# Substitutions in an antibody Fv against a Rhodococcus cold-shock protein

Target, a cold-shock protein from Rhodococcus: MEHGVVLWFDAGLGHGFIRDDDGTEILVHYSQIDGSGYRFLTGGQRVRFEIGYGIFGRHAVNVQVC

Starting Fv: VH: QVQLVQSGAEVKKPGASVKVSCKGSGYDITDNSIHWVRQAPGQRLEWIGEINAFFDARKYNQKFKGRVTLTVDISASTAYMELSSLRSEDTAVYYCARSQRTGALLFFDIWGQGTLVTVSS VL: DVVMTQSPLSLPVTPGEPASISCRSSQSLVDGLGDNELNWYLQKPGQSPQLLIYGASNRFSGVPDRFSGSGSGTDFTLKISRVEAEDVGVYYCMQTQQDPYTFGQGTKVEIK

Predicted starting complex, target first:
């Protein structure tokens, strides 16, 4: 379980980046944001997530706003 | 050396379409979004839209929605902008530009040389 | 759309003298992290635009230190401490806080 802050998320493109608490920048895709309906994040939000690997390489999974 | 090289000038009649190419070299075209910006004579720069080849994602200035299509041929390292139903007010120089981010800050660090599209009867 | 307004639109200068260009936005350009989403570009005669300043005040790599940017929120300034002949062209501010991204009208800097 990792924690960080959303650097940016472009709802029109469906992706963005999180800075984890260690300062590492982690890719986030809209499909990995927990919830129903429109899935998006806003810069400055605190999040919790896990690290996954897939077609996007290393990225955030199970992303939840804290 | 990172470059964006665009296709040559086009002369079109109203109602036609134009497809401008933007070939990237010196970097992997899937690493960054490509934006399209135009400049009509005597007018300010105007953002048309953006494509990210890695995510196969696009967004458009709503002013052009329905008339503009952005694509990328990854194997050719080339982005394309197609503008349909051309009008005389579409006469402009069309630029492609690569974007970068530092933190959340977005900026265009590399620009193509521009492609003049002239729409006249 | 966010309206970007530059002044002056025409700026004749004598080489060696300072120049100052104002850019105002119709809405705040502060993002969720507290940074200003404002860039400055120069379009020299016959060339495509080139980046000078990003994030209101960060000089892009290779840009001479006579260029500086300042401001926050809705009011921004580009300064050239000593104008050189190679600095002639049209200067544009651009906001990236809100879609669609928008540019100012441009400020034409020329030698008088």
């Amino acid at each position: 379980m990792e924690h960080g802050v959303v650097l940016w998320f472009d709802a029109g493109l469906g992706h963005g980046f999180i800075r984890d608490d260690d300062g590492t920048e982690i890719l986030v895709h809209y499909s990995q944001i927990d919830g129903s309906g429109y899935r998006f994040l806003t810069g400055g939000q605190r999040v919790r997530f896990e690290i996954g690997y897939g077609i996007f390489g290393r990225h955030a999974v199970n992303v939840q706003v804290c | 050396q990172v470059q964006l090289v665009q296709s040559g000038a086009e002369v079109k009649k109203p109602g036609a379409s134009v497809k401008v190419s933007c070939k990237g070299s010196g970097y992997d075209i899937t690493d960054n979004s490509i934006h399209w910006v135009r400049q009509a004579p005597g007018q300010r720069l105007e953002w048309i839209g953006e494509i990210n080849a890695f995510f196969d994602a696009r967004k458009y200035n709503q002013k052009f929605k329905g008339r503009v299509t952005l694509t990328v041929d990854i194997s050719a390292s080339t982005a394309y902008m197609e503008l349909s139903s051309l009008r005389s007010e579409d006469t402009a120089v069309y630029y492609c530009a690569r974007s970068q981010r530092t933190g959340a800050l977005l900026f265009f660090d590399i620009w193509g040389q521009g492609t003049l599209v002239t729409v006249s009867s | 759309d966010v309206v970007m307004t530059q002044s002056p639109l025409s700026l004749p200068v004598t080489p060696g003298e300072p120049a100052s260009i104002s850019c105002r936005s119709s809405q705040s350009l502060v993002d969720g992290l507290g940074d200003n989403e404002l860039n400055w570009y120069l379009q020299k005669p016959g060339q495509s635009p080139q980046l000078l300043i990003y994030g209101a005040s960060n000089r892009f790599s290779g840009v001479p230190d006579r260029f500086s940017g300042s401001g926050s929120g809705t009011d921004f300034t580009l300064k050239i401490s000593r104008v050189e002949a190679e600095d002639v062209g049209v200067y544009y501010c651009m906001q990236t806080q809100q879609d669609p991204y928008t540019f100012g009208q441009g400020t034409k800097v020329e030698i008088k």

Binder residues carry the prefix H: (heavy) or L: (light), and target residues have none. Numbering is sequential along each chain.

The site comprised strand residues, including L7, W8, D10, H15, L27 and H29, and loops bearing L13 and F56. CDR-H2 made most of the starting contacts, while CDR-H3 met W8 and CDR-L1 met L7.

Each candidate was made from and compared with the template, meaning the best design so far. All structures and outcomes came from computation, and none was measured.

## 1. H:R101→Y

The sequence containing H:R101→Y was predicted to bind far more loosely. In CDR-H3, the arginine had rested against W8, whereas the tyrosine variant could not be placed reliably on the target. A flexible, cationic side chain may suit the tryptophan ring better than a rigid aromatic one.

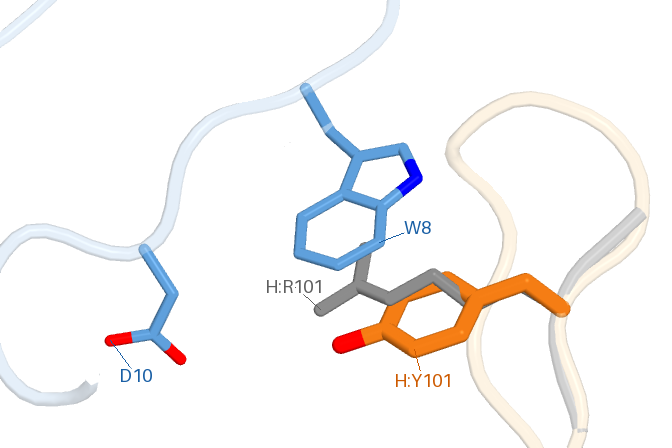
H:R101→Y is overlaid on the template's pose near W8 and D10, with the old side chain gray, the new one orange and target residues blue. Each close-up shows one of several predicted models, with close polar atoms joined by dashes; the text goes by what most predictions agree on, which may be fewer bonds.

## 2. H:A104→V

In brief, the prediction for H:A104→V was far worse. This CDR-H3 alanine also lay against W8, and with valine no dependable binding mode emerged. A branched side chain may have crowded the spot or altered the loop's shape.

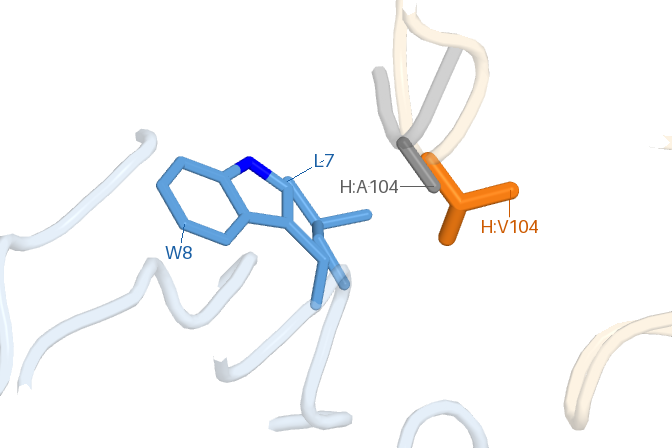
H:A104→V is shown beside L7 and W8.

## 3. H:F54→M

Next came H:F54→M, which greatly worsened predicted binding. The CDR-H2 phenylalanine had leaned on F56, and methionine left the arrangement of the complex uncertain. Both are hydrophobic, so the flat ring itself probably mattered.

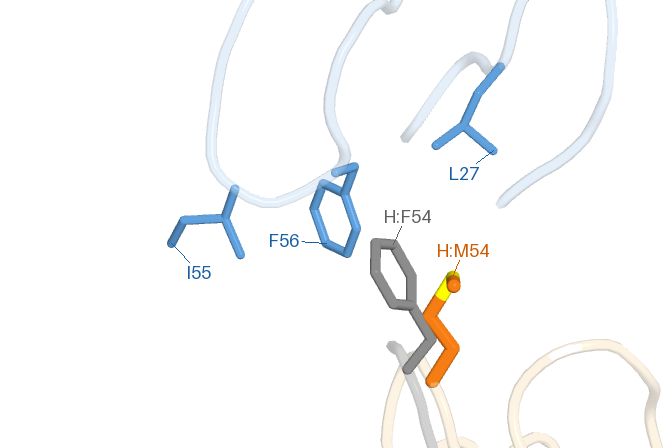
H:F54→M is shown with L27, I55 and F56.

## 4. H:N52→Y

Relative to the template, H:N52→Y strengthened the modelled association and was carried forward. Both side chains reached from CDR-H2 to H15, but tyrosine plausibly offered the histidine ring a broader surface. The gain came even though H:A104 lost its packing against W8.

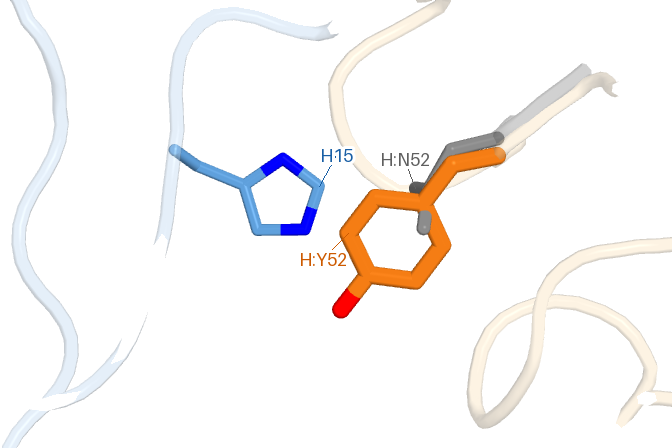
H:N52→Y is shown next to H15.

## 5. H:K59→R

The binder with H:K59→R was predicted to underperform the template by a wide margin. The CDR-H2 lysine had formed a salt bridge to D10 while lying against D10 and L13. Arginine kept the bridge but lost the packing, suggesting that shape counted as well as charge. L:D99 no longer sat near the similarly charged D10, but any relief was evidently insufficient.

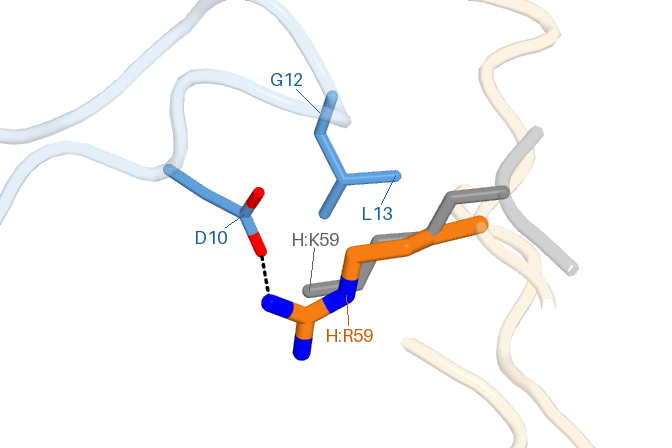
H:K59→R is shown with D10, G12 and L13.

## 6. H:A104→S

Owing to H:A104→S, the modelled complex strengthened, and serine entered the template. Alanine by now only grazed L7 and W8, and serine did the same, so the contacts did not explain the gain. Serine is small, polar and unbranched, and may have suited this loop in a way valine had not.

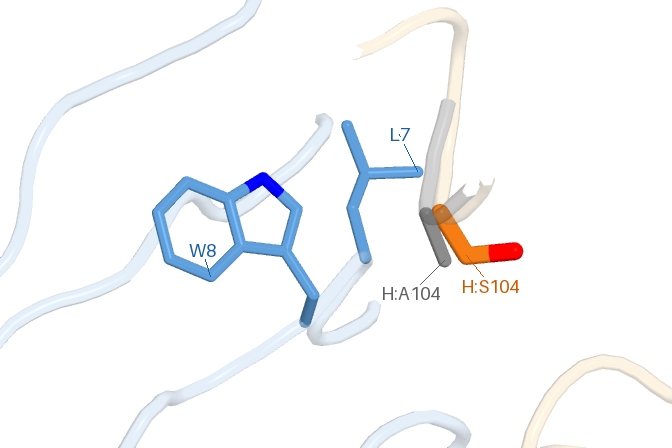
H:A104→S is shown beside L7 and W8.

## 7. H:Y52→E, H:F54→I and H:S104→P

The sequence containing H:Y52→E, H:F54→I and H:S104→P was expected to bind much more loosely. It yielded no trustworthy pose. The rings that had met H15 and F56 were both gone, and proline constrained the CDR-H3 backbone. Any of these could have been responsible, although losing the H:F54 ring had already been costly alone.

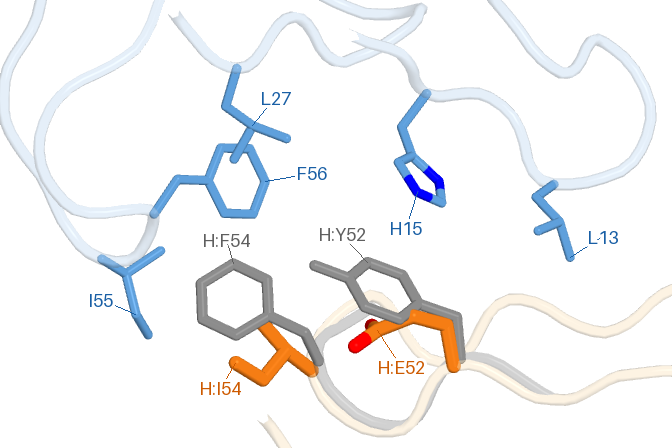
H:F54→I and H:Y52→E are overlaid on the template's pose near L13, H15, L27, I55 and F56.

## 8. H:Y52→N

In a word, the prediction for H:Y52→N was worse. The restored asparagine still met H15, as tyrosine had. This reversal showed that tyrosine's advantage held with H:S104 present, consistent with a benefit from pairing two rings.

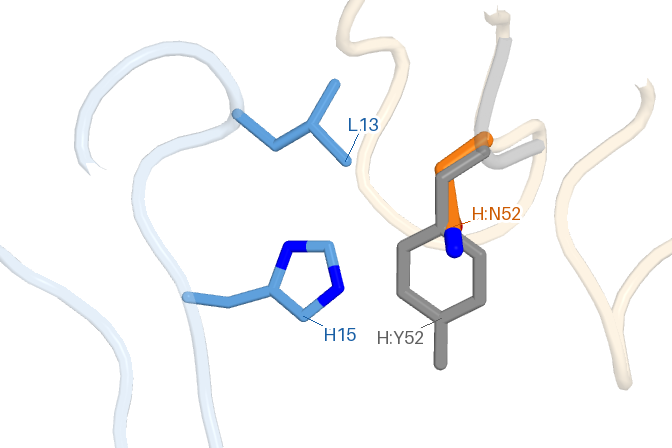
H:Y52→N is shown with L13 and H15.

## 9. H:E50→Y, H:Y52→L and H:A57→I

This candidate combined H:E50→Y, H:Y52→L and H:A57→I, which sharply worsened predicted binding. H:E50 and H:A57 had both touched L13, and H:Y52 had met H15, but the variant's placement was too uncertain to assign contacts. Extra bulk around L13 and loss of the ring at H15 were plausible causes that could not be separated.

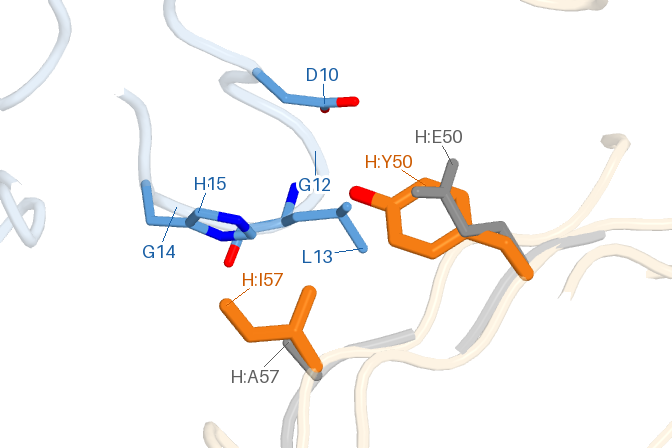
H:E50→Y and H:A57→I are overlaid on the template's pose near D10, G12, L13, G14 and H15.

## 10. L:D35→E

Compared with the template, L:D35→E left the computed association about the same and was not kept. Neither acid made a lasting target contact from this CDR-L1 position, which probably explained why the added length mattered little.

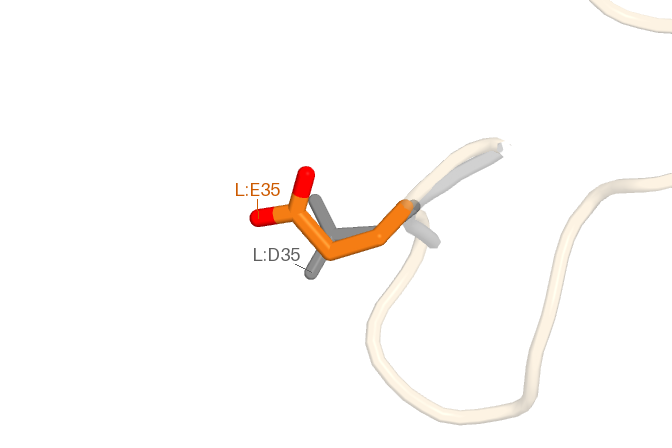
L:D35→E is shown with no target residue near enough to draw.

## 11. H:R58→K

The binder with H:R58→K roughly matched the template in predicted binding and did not replace it. Both residues merely brushed G12 and L13. Unlike its neighbour H:K59, this position seemed to accept either basic side chain.

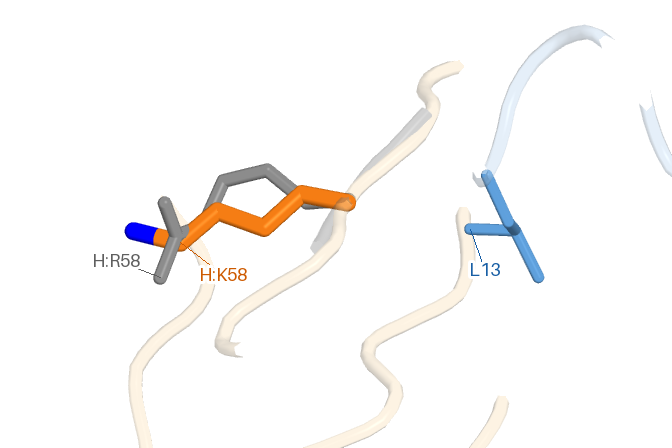
H:R58→K is shown beside L13.

## 12. L:Y101→H

With L:Y101→H, the modelled complex stayed about as strong as before, and the template was unchanged. The CDR-L3 tyrosine had only skimmed D10, and histidine had no consistent contact. That marginal touch apparently contributed little.

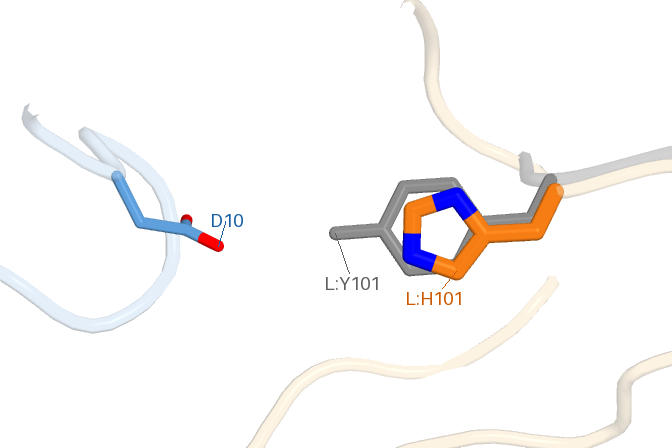
L:Y101→H is shown with D10.

## 13. H:E50→R, H:K59→M and L:G32→T

The sequence containing H:E50→R, H:K59→M and L:G32→T was predicted to bind more loosely. H:R50 replaced a like-charge pairing with a salt bridge to D10 and stayed against L13. However, H:M59 gave up lysine's bridge and its packing on D10 and L13, retaining only G12. In CDR-L1, where glycine had grazed G43 and G44, L:T32 met T42 and hydrogen-bonded to the G43 backbone.

Elsewhere, H:F54 gained L27, L:L33 gained G43 and L:D99 was no longer near D10, while H:F55 lost F56. The attractive new contacts did not add up to a better design. Losing H:K59 was a plausible cause, given candidate 5, but its effect was not isolated here.

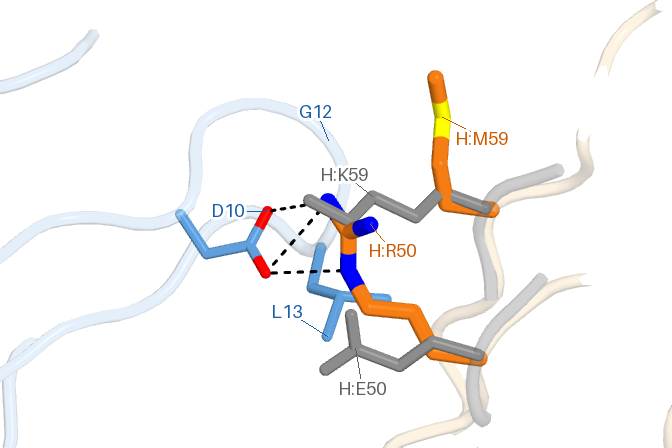
H:K59→M and H:E50→R are shown with D10, G12 and L13.

## 14. H:A57→S, H:R58→K and L:E37→Q

The one-word verdict on H:A57→S, H:R58→K and L:E37→Q, as predicted, was better, and all three joined the template. Serine preserved alanine's packing against L13 and added a hydrogen bond to that residue's backbone. H:K58 only brushed G12 and L13, as arginine had, and neither L:E37 nor L:Q37 held a persistent contact.

The hydrogen bond was the likeliest explanation, since H:R58→K had been neutral alone. Serine was never tested separately, however, and removing the light-chain charge could have helped indirectly.

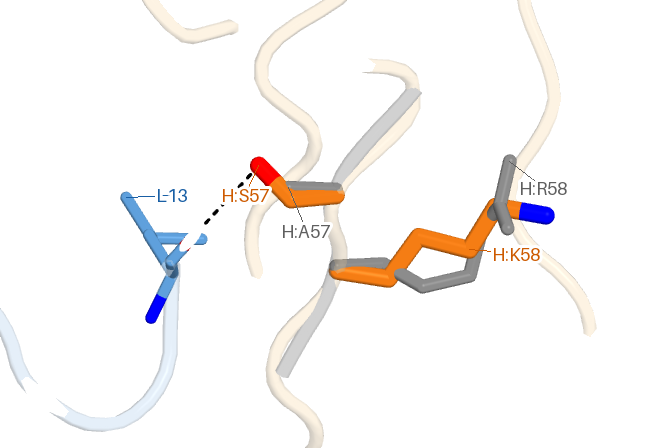
H:A57→S and H:R58→K are shown beside L13.

## 15. H:G103→K, L:V30→L and L:Q97→L

Then came H:G103→K, L:V30→L and L:Q97→L, which together worsened predicted binding. Like glycine, the CDR-H3 lysine made only glancing contact with L7, W8, R19 and E25. Neither light-chain position engaged the target steadily before or after. The contacts left the decline unexplained, though the loop may have needed glycine's flexibility.

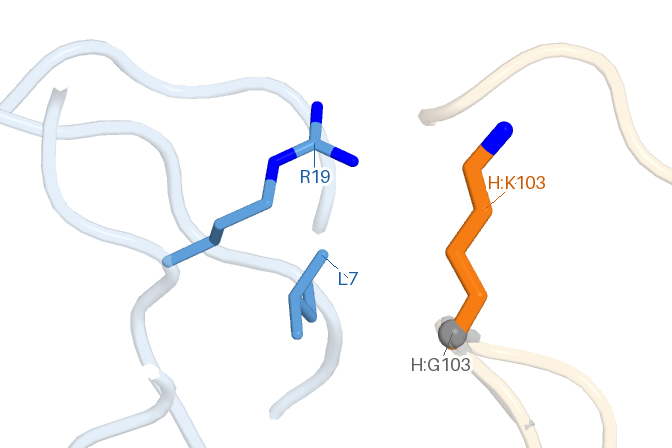
H:G103→K is shown with L7 and R19.

## 16. H:F55→T

Relative to the template, H:F55→T weakened the modelled association. The CDR-H2 phenylalanine had spanned H15, L27, H29 and F56, whereas threonine reached only F56. H:F54 picked up L27, but this apparently could not replace a broad ring lying across that largely aromatic patch.

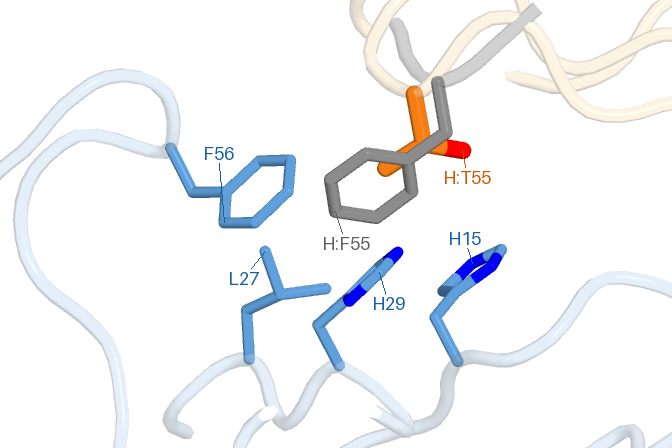
H:F55→T is shown with H15, L27, H29 and F56.

## The resulting design

Candidate 14 was the best overall, with a confidently modelled interface and far better predicted binding than the start. It carried H:N52→Y, H:A57→S, H:R58→K, H:A104→S and L:E37→Q.

Final Fv: VH: QVQLVQSGAEVKKPGASVKVSCKGSGYDITDNSIHWVRQAPGQRLEWIGEIYAFFDSKKYNQKFKGRVTLTVDISASTAYMELSSLRSEDTAVYYCARSQRTGSLLFFDIWGQGTLVTVSS VL: DVVMTQSPLSLPVTPGEPASISCRSSQSLVDGLGDNQLNWYLQKPGQSPQLLIYGASNRFSGVPDRFSGSGSGTDFTLKISRVEAEDVGVYYCMQTQQDPYTFGQGTKVEIK

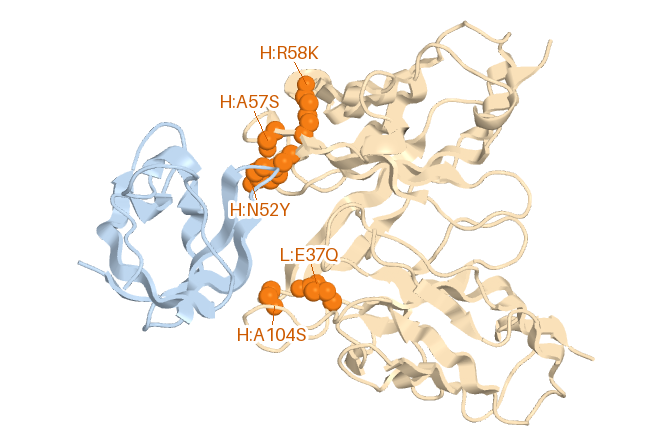
The whole final complex is shown with the target pale blue, the binder pale orange and side chains that differ from the start as orange spheres.

## What the predictions favored

The predictions favored an interface carried by CDR-H2, with aromatic side chains facing the target's rings: H:Y52 on H15, H:F54 on F56, and H:F55 across H15, L27, H29 and F56. They also favored H:K59, which combined a salt bridge to D10 with packing on L13, and H:R101 against W8. Small hydroxyl-bearing residues suited H:104 and probably H:57, where serine reached the L13 backbone.

The light chain's direct role appeared modest, chiefly L:L33 on L7, and single substitutions at L:35, L:101 and H:58 changed little. H:E50 and L:D99 remained near the acidic D10, and no candidate that relieved either pairing came out ahead.

The changes to avoid, on these predictions, were removing the CDR-H2 rings, replacing H:K59 even with arginine, and putting tyrosine at H:101 or valine at H:104. Added bulk around L13, proline at H:104 and lysine at H:103 were also suspect, although each was tried only in combination.